# A minibinder against the helical face of Prp

A methionine lay at the centre of the binding site on Prp, the ribosomal processing cysteine protease from Acidaminococcaceae. It projected from a target helix into a cluster of mostly aromatic side chains on a 65-residue minibinder.

Target sequence: MITIDLYRNHKGEITGFRSQGHAGDAPAGESVICAWVSAATQMALVGLEQQLKYPVDYQVDQDKGVLQVTLQRTPDIKTQTLLGSMETVLYQLAEQCPQDVRIREHGGEMNV

Starting binder sequence: VDELLRREADAFESGDFEEAYDLMRRAAREPGGFERFAEIWRERFAERSPLARTFAERLLRDLRQ

The predicted pose of the binder on its target:
């Protein structure tokens, strides 16, 4: 099971995320889902750090399969385009493969 | 698959993140698409991002079929 934690501010903007767990040591199908999550989250981190040069705090624990990223400045349109695109992919994975991907929301006052 | 992923990398470098994610998704539906994605990302980003290098190398190892 891969658990994704999305952190939002009071405007509903994504301020950070955490990806934790593995799709397991199991069959290729679970390996493909893990690859989807890894690609989406890694593109977001590299996009923030390398393309946008945006100040982020991140931690990687490769043994436990943990990636955590937190924005260190107020979100803007560029960060939300990147993270929103990541979010869209992750929600589609959770909908199609609820046994393998779970998303948890933290914060957000614009949830109506 | 290679054309989609070249376009993906170009879109990512120009900051067109919506297109980059769409192209990644389209390429990943192909057999071996994620392996090819990791190879191209290693080639394009490994010198600029040790994280991208480490990720691409691990993804390639995990996706051996």
């Amino acid at each position: 099971m891969i658990t994704i934690d999305l952190y939002r501010n009071h405007k509903g903007e994504i301020t950070g995320f955490r990806s934790q767990g593995h799709a397991g040591d199991a069959p290729a199908g679970e390996s493909v889902i893990c690859a989807w999550v890894s690609a989406a989250t890694q593109m977001a981190l590299v996009g923030l750090e390398q393309q946008l040069k945006y100040p982020v705090d991140y931690q990687v624990d490769q043994d436990k399969g943990v990636l955590q990223v937190t924005l260190q400045r107020t979100p803007d349109i560029k960060t939300q385009t990147l993270l929103g695109s990541m979010e869209t992919v992750l929600y589609q994975l959770a909908e199609q493969c609820p046994q393998d991907v779970r998303i948890r929301e933290h914060g957000g006052e614009m949830n109506v | 698959v290679d054309e989609l992923l070249r376009r993906e990398a170009d879109a990512f470098e120009s900051g067109d993140f919506e297109e980059a994610y769409d192209l990644m998704r389209r390429a990943a539906r192909e057999p071996g698409g994620f392996e090819r994605f990791a190879e191209i990302w290693r080639e394009r980003f490994a010198e600029r991002s040790p994280l991208a290098r480490t990720f691409a190398e691990r993804l390639l190892r995990d996706l051996r079929q």

That methionine, target M43, was surrounded in the starting design by binder F12, Y21, M24, F37 and W41. Binder helix 2 also reached target W36 and the helix running from T81 to Q92, while binder helix 4 lay along target A35, Q42, L45, Y58 and Q62.

All structures here were computed, and each effect on binding was judged from a model's assessment of the interface, not measured. Every mutant was made from and compared with the baseline, meaning the best design up to that point.

## Helix 2 and the middle of helix 4

The binder mutation T54R, in helix 4, made predicted binding much weaker. The threonine had only grazed target Q62, and the mutant could not be placed reliably on the target. So slight an original contact did not explain so large a loss, and the starting design remained the baseline.

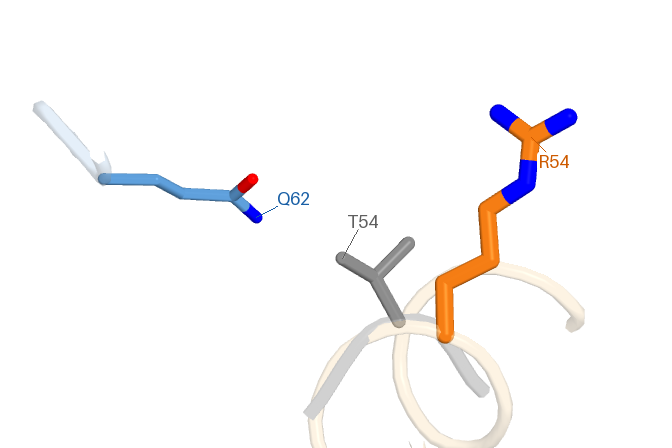
Binder T54R near target Q62, overlaid on the baseline pose, with the old side chain in gray, the new one in orange and target residues in blue. Throughout, dashed lines are the polar contacts of just the one model drawn; the text counts only contacts that most of the models share.

E18W, in helix 2, was expected to reduce affinity sharply. The glutamate had rested against target T81, whereas the tryptophan mutant had no dependable binding pose. A bulky indole may have been hard to accommodate beside that target helix, or the lost charge may have mattered. E18 was retained.

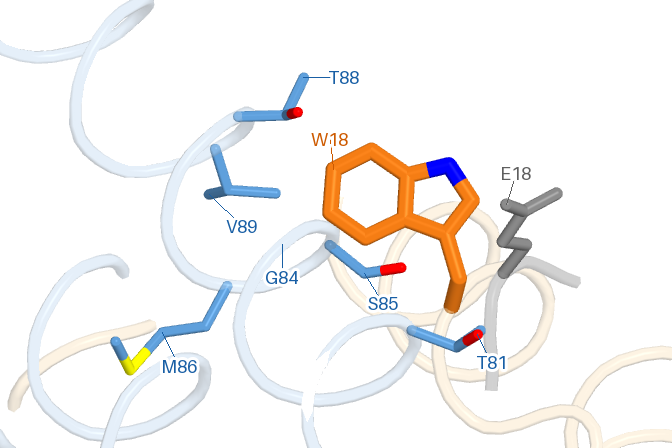
Binder E18W overlaid on the baseline pose, with target residues including T81, S85 and T88.

With Y21D, predicted binding was far weaker. The tyrosine had hydrogen-bonded to the backbone of target A40 and A44 while its ring sat among target A40, M43, S85 and M86. No trustworthy complex emerged for the mutant. Aspartate was probably too short to reach those backbone groups and would have put a charge in a largely nonpolar pocket, and the mutation was dropped.

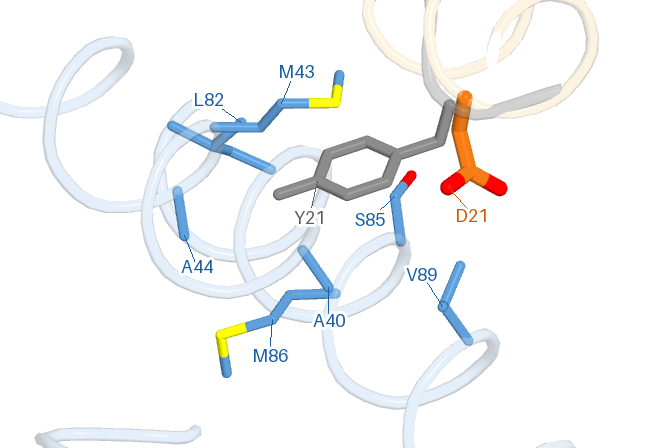
Binder Y21D among target residues including A40, M43, A44, S85 and M86.

The helix 2 pair E18S and M24V also weakened predicted binding greatly. In the baseline, E18 had touched target T81 and M24 had stretched across target W36, A39 and M43; the mutant's placement was uncertain. Valine has less reach than methionine, and both new residues favor helices less than those they replaced. Either mutation could have been responsible, and neither was kept.

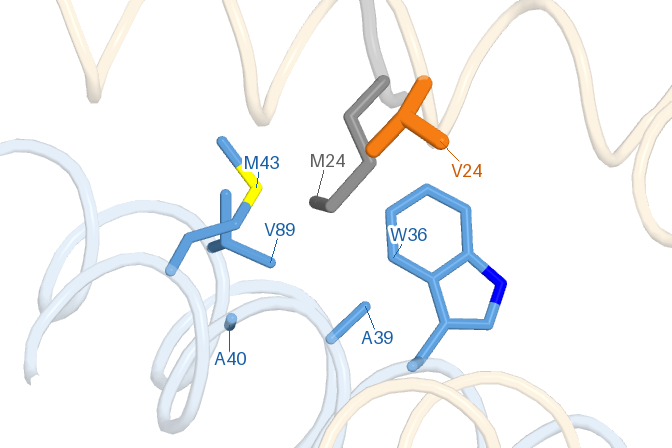
Binder M24V overlaid on the baseline pose, with target W36, A39, A40, M43 and V89.

Combining E18D with F55Y was expected to reduce affinity by a wide margin. E18 had met target T81, and F55 had lain against target S38, A39 and Q42, but the mutant gave no reliable pose to compare. The shorter acid might have destabilized helix 2, or the added hydroxyl might have fitted poorly beneath helix 4. The two effects could not be separated, and the baseline stood.

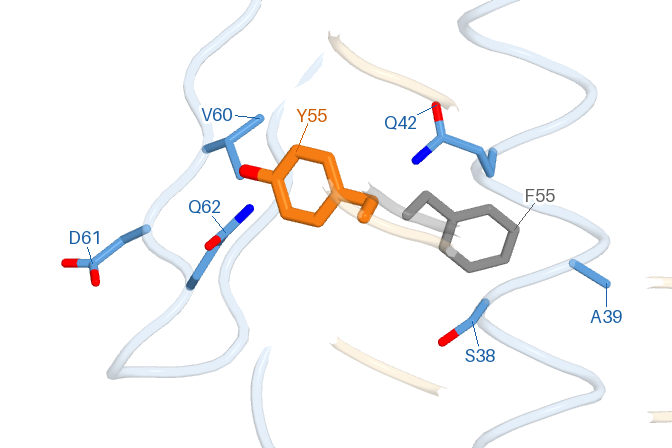
Binder F55Y overlaid on the baseline pose, with target residues including S38, A39 and Q42.

## Helix 3 and the C-terminal stretch

A46G, in binder helix 3, gave stronger predicted binding and was carried forward. Neither alanine nor glycine held a steady contact with the target, so contacts did not account for the gain. Glycine permits backbone angles that alanine disfavors, which may have eased the turn toward helix 4.

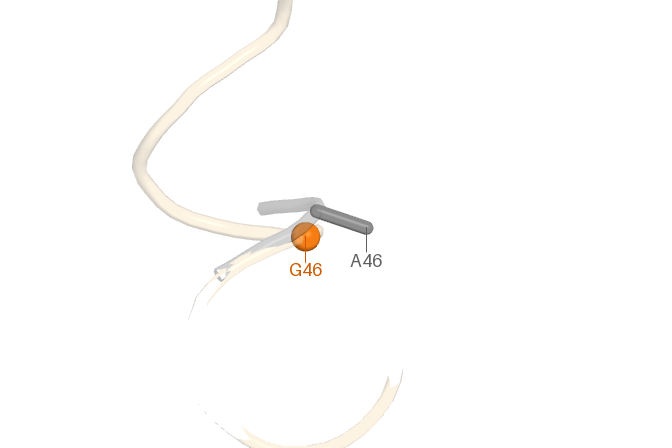
Binder A46G, with no target residue near enough to be drawn.

L59N, in helix 4, was expected to enhance affinity, and it joined A46G in the baseline. The leucine had made a nonpolar contact with target A35, whereas the asparagine hydrogen-bonded to target Q42. Side-chain amides can both donate and accept hydrogen bonds, making this a plausible source of the gain. Other contacts shifted too: binder M24 exchanged target A39 for A40 and V89, binder R25 left target W36 to lean on Q92, and binder F55 moved off target S38.

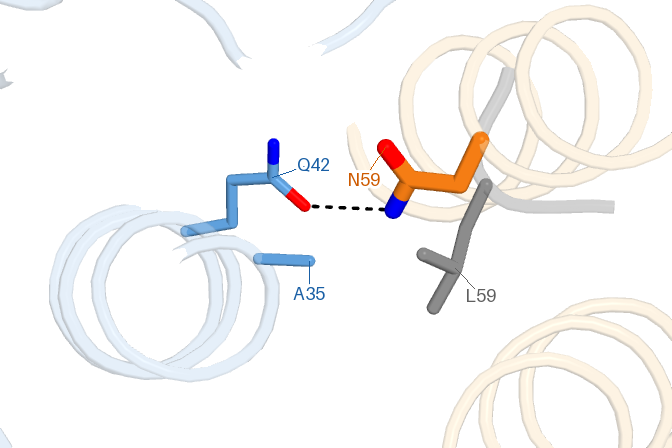
Binder L59N with target A35 and Q42.

Q65H, at the binder's C terminus, left predicted binding essentially unchanged. Neither residue engaged the target consistently. Binder M24 lost its recent contacts with target A40 and V89, and binder R25 no longer leaned on target Q92, which suggested that these contacts contributed little. The mutation was not adopted.

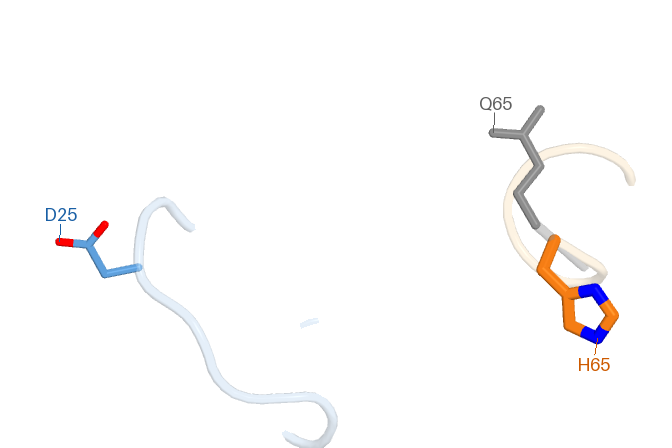
Binder Q65H with target D25.

## Helix 4 beside target Q62

Predicted binding became stronger when T54R and L63A were made together, and both entered the baseline. R54 lightly brushed target V60 and Q62, where threonine had brushed only Q62. Binder L63 had by then lost its initial contact with target A35, and alanine made no steady contact either. Elsewhere, binder F17 gained a contact with target G47. These small changes offered no clear explanation, but the contrast with T54R in the starting design showed that the arginine's effect depended on the surrounding sequence.

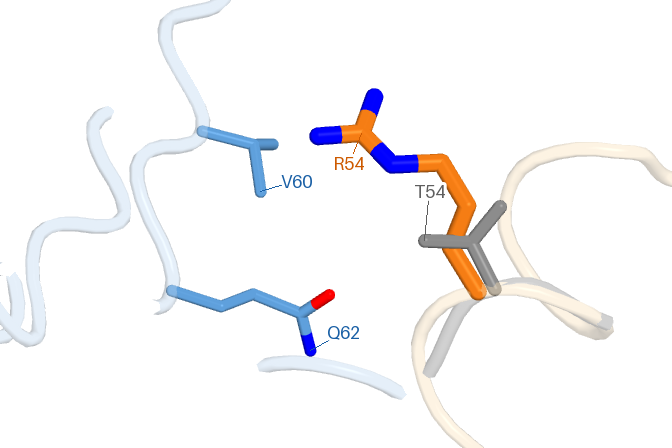
Binder T54R with target V60 and Q62.

The reversion R54T made no appreciable difference to predicted binding. Threonine again only skimmed target Q62, and a backbone hydrogen bond between binder F12 and target Q51 disappeared. Because this mutant retained L63A without the arginine, it pointed to L63A as the likelier source of the preceding gain, perhaps through removal of a large nonpolar side chain that had no partner on the target. The baseline kept R54.

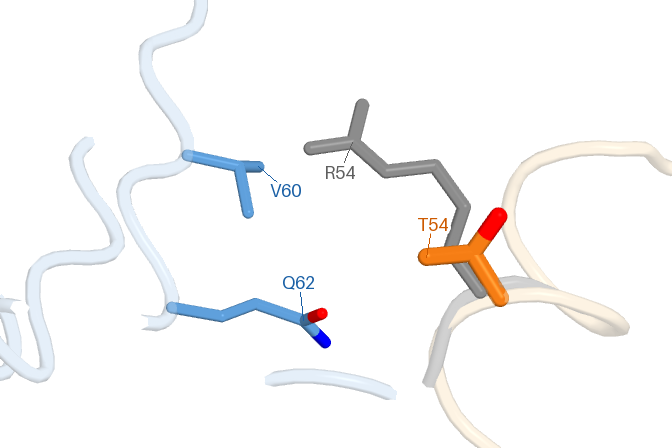
Binder R54T with target V60 and Q62.

Expected affinity also held level with R54E. The glutamate settled against target Q62 and hydrogen-bonded to it, replacing the arginine's glancing contacts. At an interface edge, such a bond may do little more than replace one with water. In this background, positive, neutral and negative side chains had fared alike at position 54, and R54 stayed.

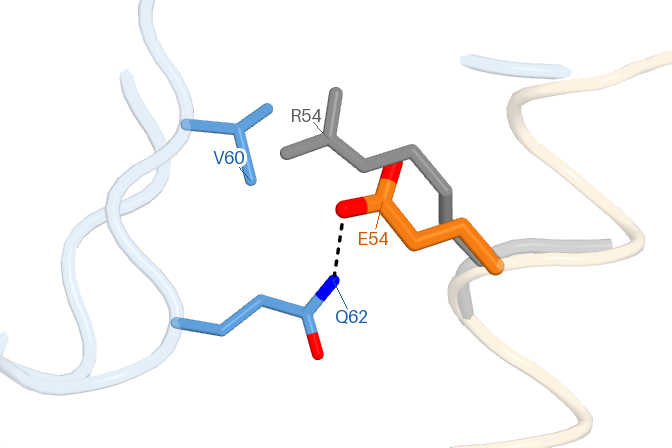
Binder R54E with target V60 and Q62.

## Helix 1

The charge reversal E13K was expected neither to enhance nor to reduce affinity. Glutamate and lysine both made a backbone hydrogen bond with target Q51. An interaction through the main chain would be largely indifferent to side-chain charge, which probably explained the tolerance. The baseline was unchanged.

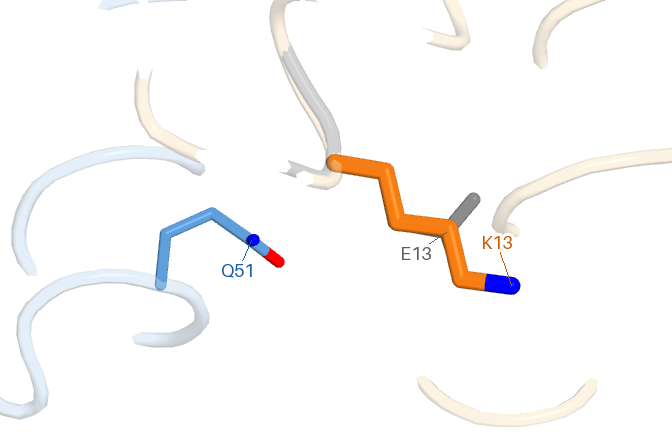
Binder E13K with target Q51.

For E8G, predicted binding was about the same as the baseline's. The glutamate's faint touch on target M43 vanished, and binder M24 regained its contact with target A39. Although it lay near the central methionine, E8 appeared to add little to its enclosure. The glycine was not carried forward.

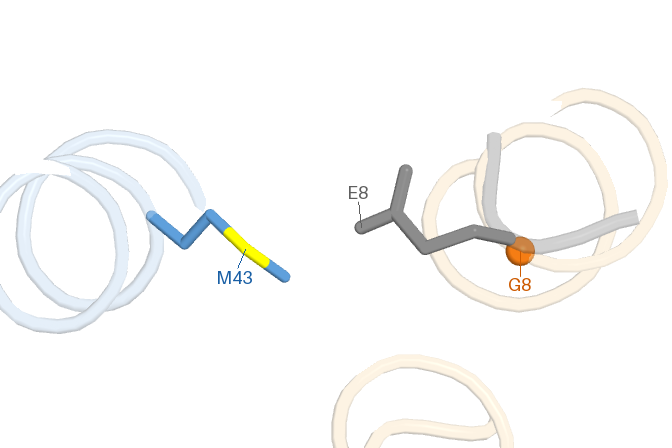
Binder E8G with target M43.

## The aromatic residues along the central target helix

A20K together with W41Y produced much weaker predicted binding. A20 had been just within reach of target M43, and W41 had covered target M43 and V46; the mutant could not be positioned with confidence. Lysine may have crowded a charge into this nonpolar patch, or tyrosine may have covered it less fully than the indole. Neither mutation was tested alone, and both were set aside.

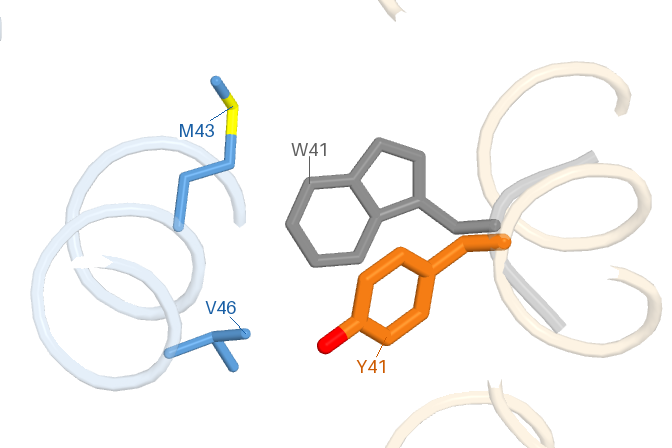
Binder W41Y overlaid on the baseline pose, with target M43 and V46.

The mutant carrying F17Y and F55W was expected to have reduced affinity and was not kept. Y17 still touched target L52 and L82, but traded the phenylalanine's close fit against G47 and Q51 for a hydrogen bond to Q51. F55 by then sat against target Q42, L45, V46 and V60, and W55 preserved these contacts while reaching L67. Binder A52 lost target V46, and binder M24 gained target A39. One or both larger rings may have disturbed the fit enough to outweigh the new interactions.

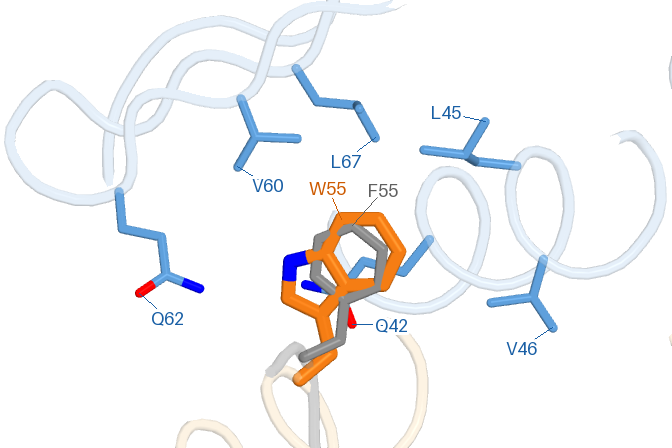
Binder F55W with target Q42, L45, V46, V60, Q62 and L67.

Predicted binding was weaker with F12M and F55M, so both phenylalanines stayed. F12 had spanned target M43, V46, G47 and Q51, with a backbone hydrogen bond to Q51, whereas M12 reached only M43. M55 kept target Q42 but gave up L45, V46 and V60, and binder A52 also lost V46. Binder E8 gained a contact with target M43, and binder R54 a backbone hydrogen bond with target Q62. Flexible methionines seemed to cover the surface around V46 less well than flat rings, though each mutation's share was unknown.

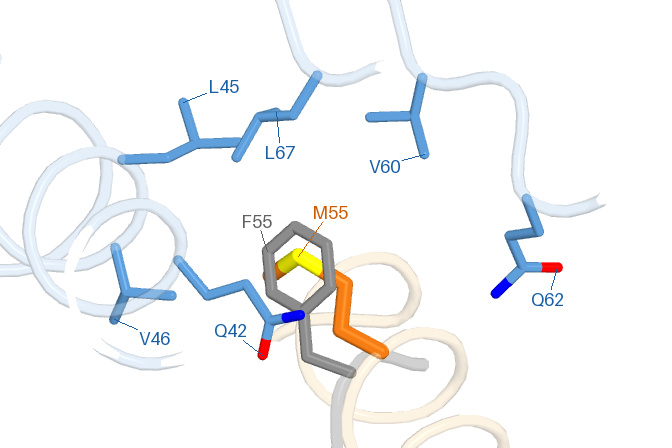
Binder F55M with target Q42, L45, V46, V60, Q62 and L67.

F34L, in helix 3, was expected to reduce affinity and was not adopted. Leucine touched target A35 and W36, just as phenylalanine had. The backbone hydrogen bond between binder F12 and target Q51 was lost, but R54T had lost it without penalty, so the contacts did not settle the cause. An aromatic ring may have matched the broad indole of W36 better.

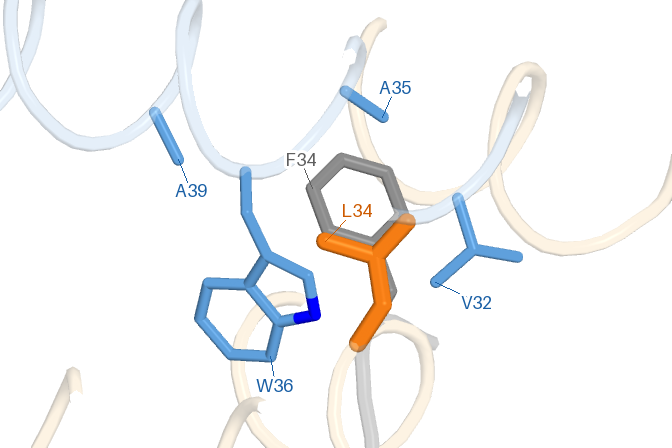
Binder F34L with target V32, A35, W36 and A39.

## The whole interface

The best design overall carried A46G, T54R, L59N and L63A. Its predicted binding was far stronger than that of the starting design, and its interface was modelled with confidence.

Final binder sequence: VDELLRREADAFESGDFEEAYDLMRRAAREPGGFERFAEIWRERFGERSPLARRFAERNLRDARQ

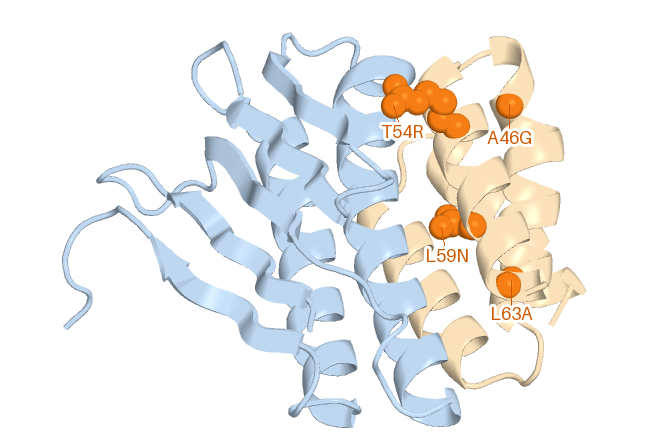
The final complex, with the target in pale blue, the binder in pale orange and the side chains that differ from the start as orange spheres.

The predictions favored a nonpolar, largely aromatic cover over target M43 and V46, supplied by binder F12, Y21, M24, F37, W41 and F55. Tyrosine at 21 combined a ring for the pocket with hydrogen bonds to the target backbone. On the flanks, phenylalanine was preferred to leucine at binder position 34, beside target W36, and binder F17 covered target L52 and L82. Support for F12, F17, M24, W41 and F55 came only from paired mutations, and F37 was never varied.

Around that core, the predictions favored asparagine at binder position 59, facing target Q42, glycine at 46 and probably alanine at 63. Binder R58 formed a salt bridge with target D63 in the final model, although its contribution was untested. Binder positions 8, 13 and 65 tolerated the changes tried, as did 54 in the later background.

The changes to avoid, by these predictions, were a short acid at 21, tryptophan at 18, and combinations that resized the core side chains or placed a charge beside target M43. Every mutant that replaced binder E18 had much weaker predicted binding, making glutamate the safest choice there. Overall, the predictions favored preserving the aromatic core and adjusting the residues around it.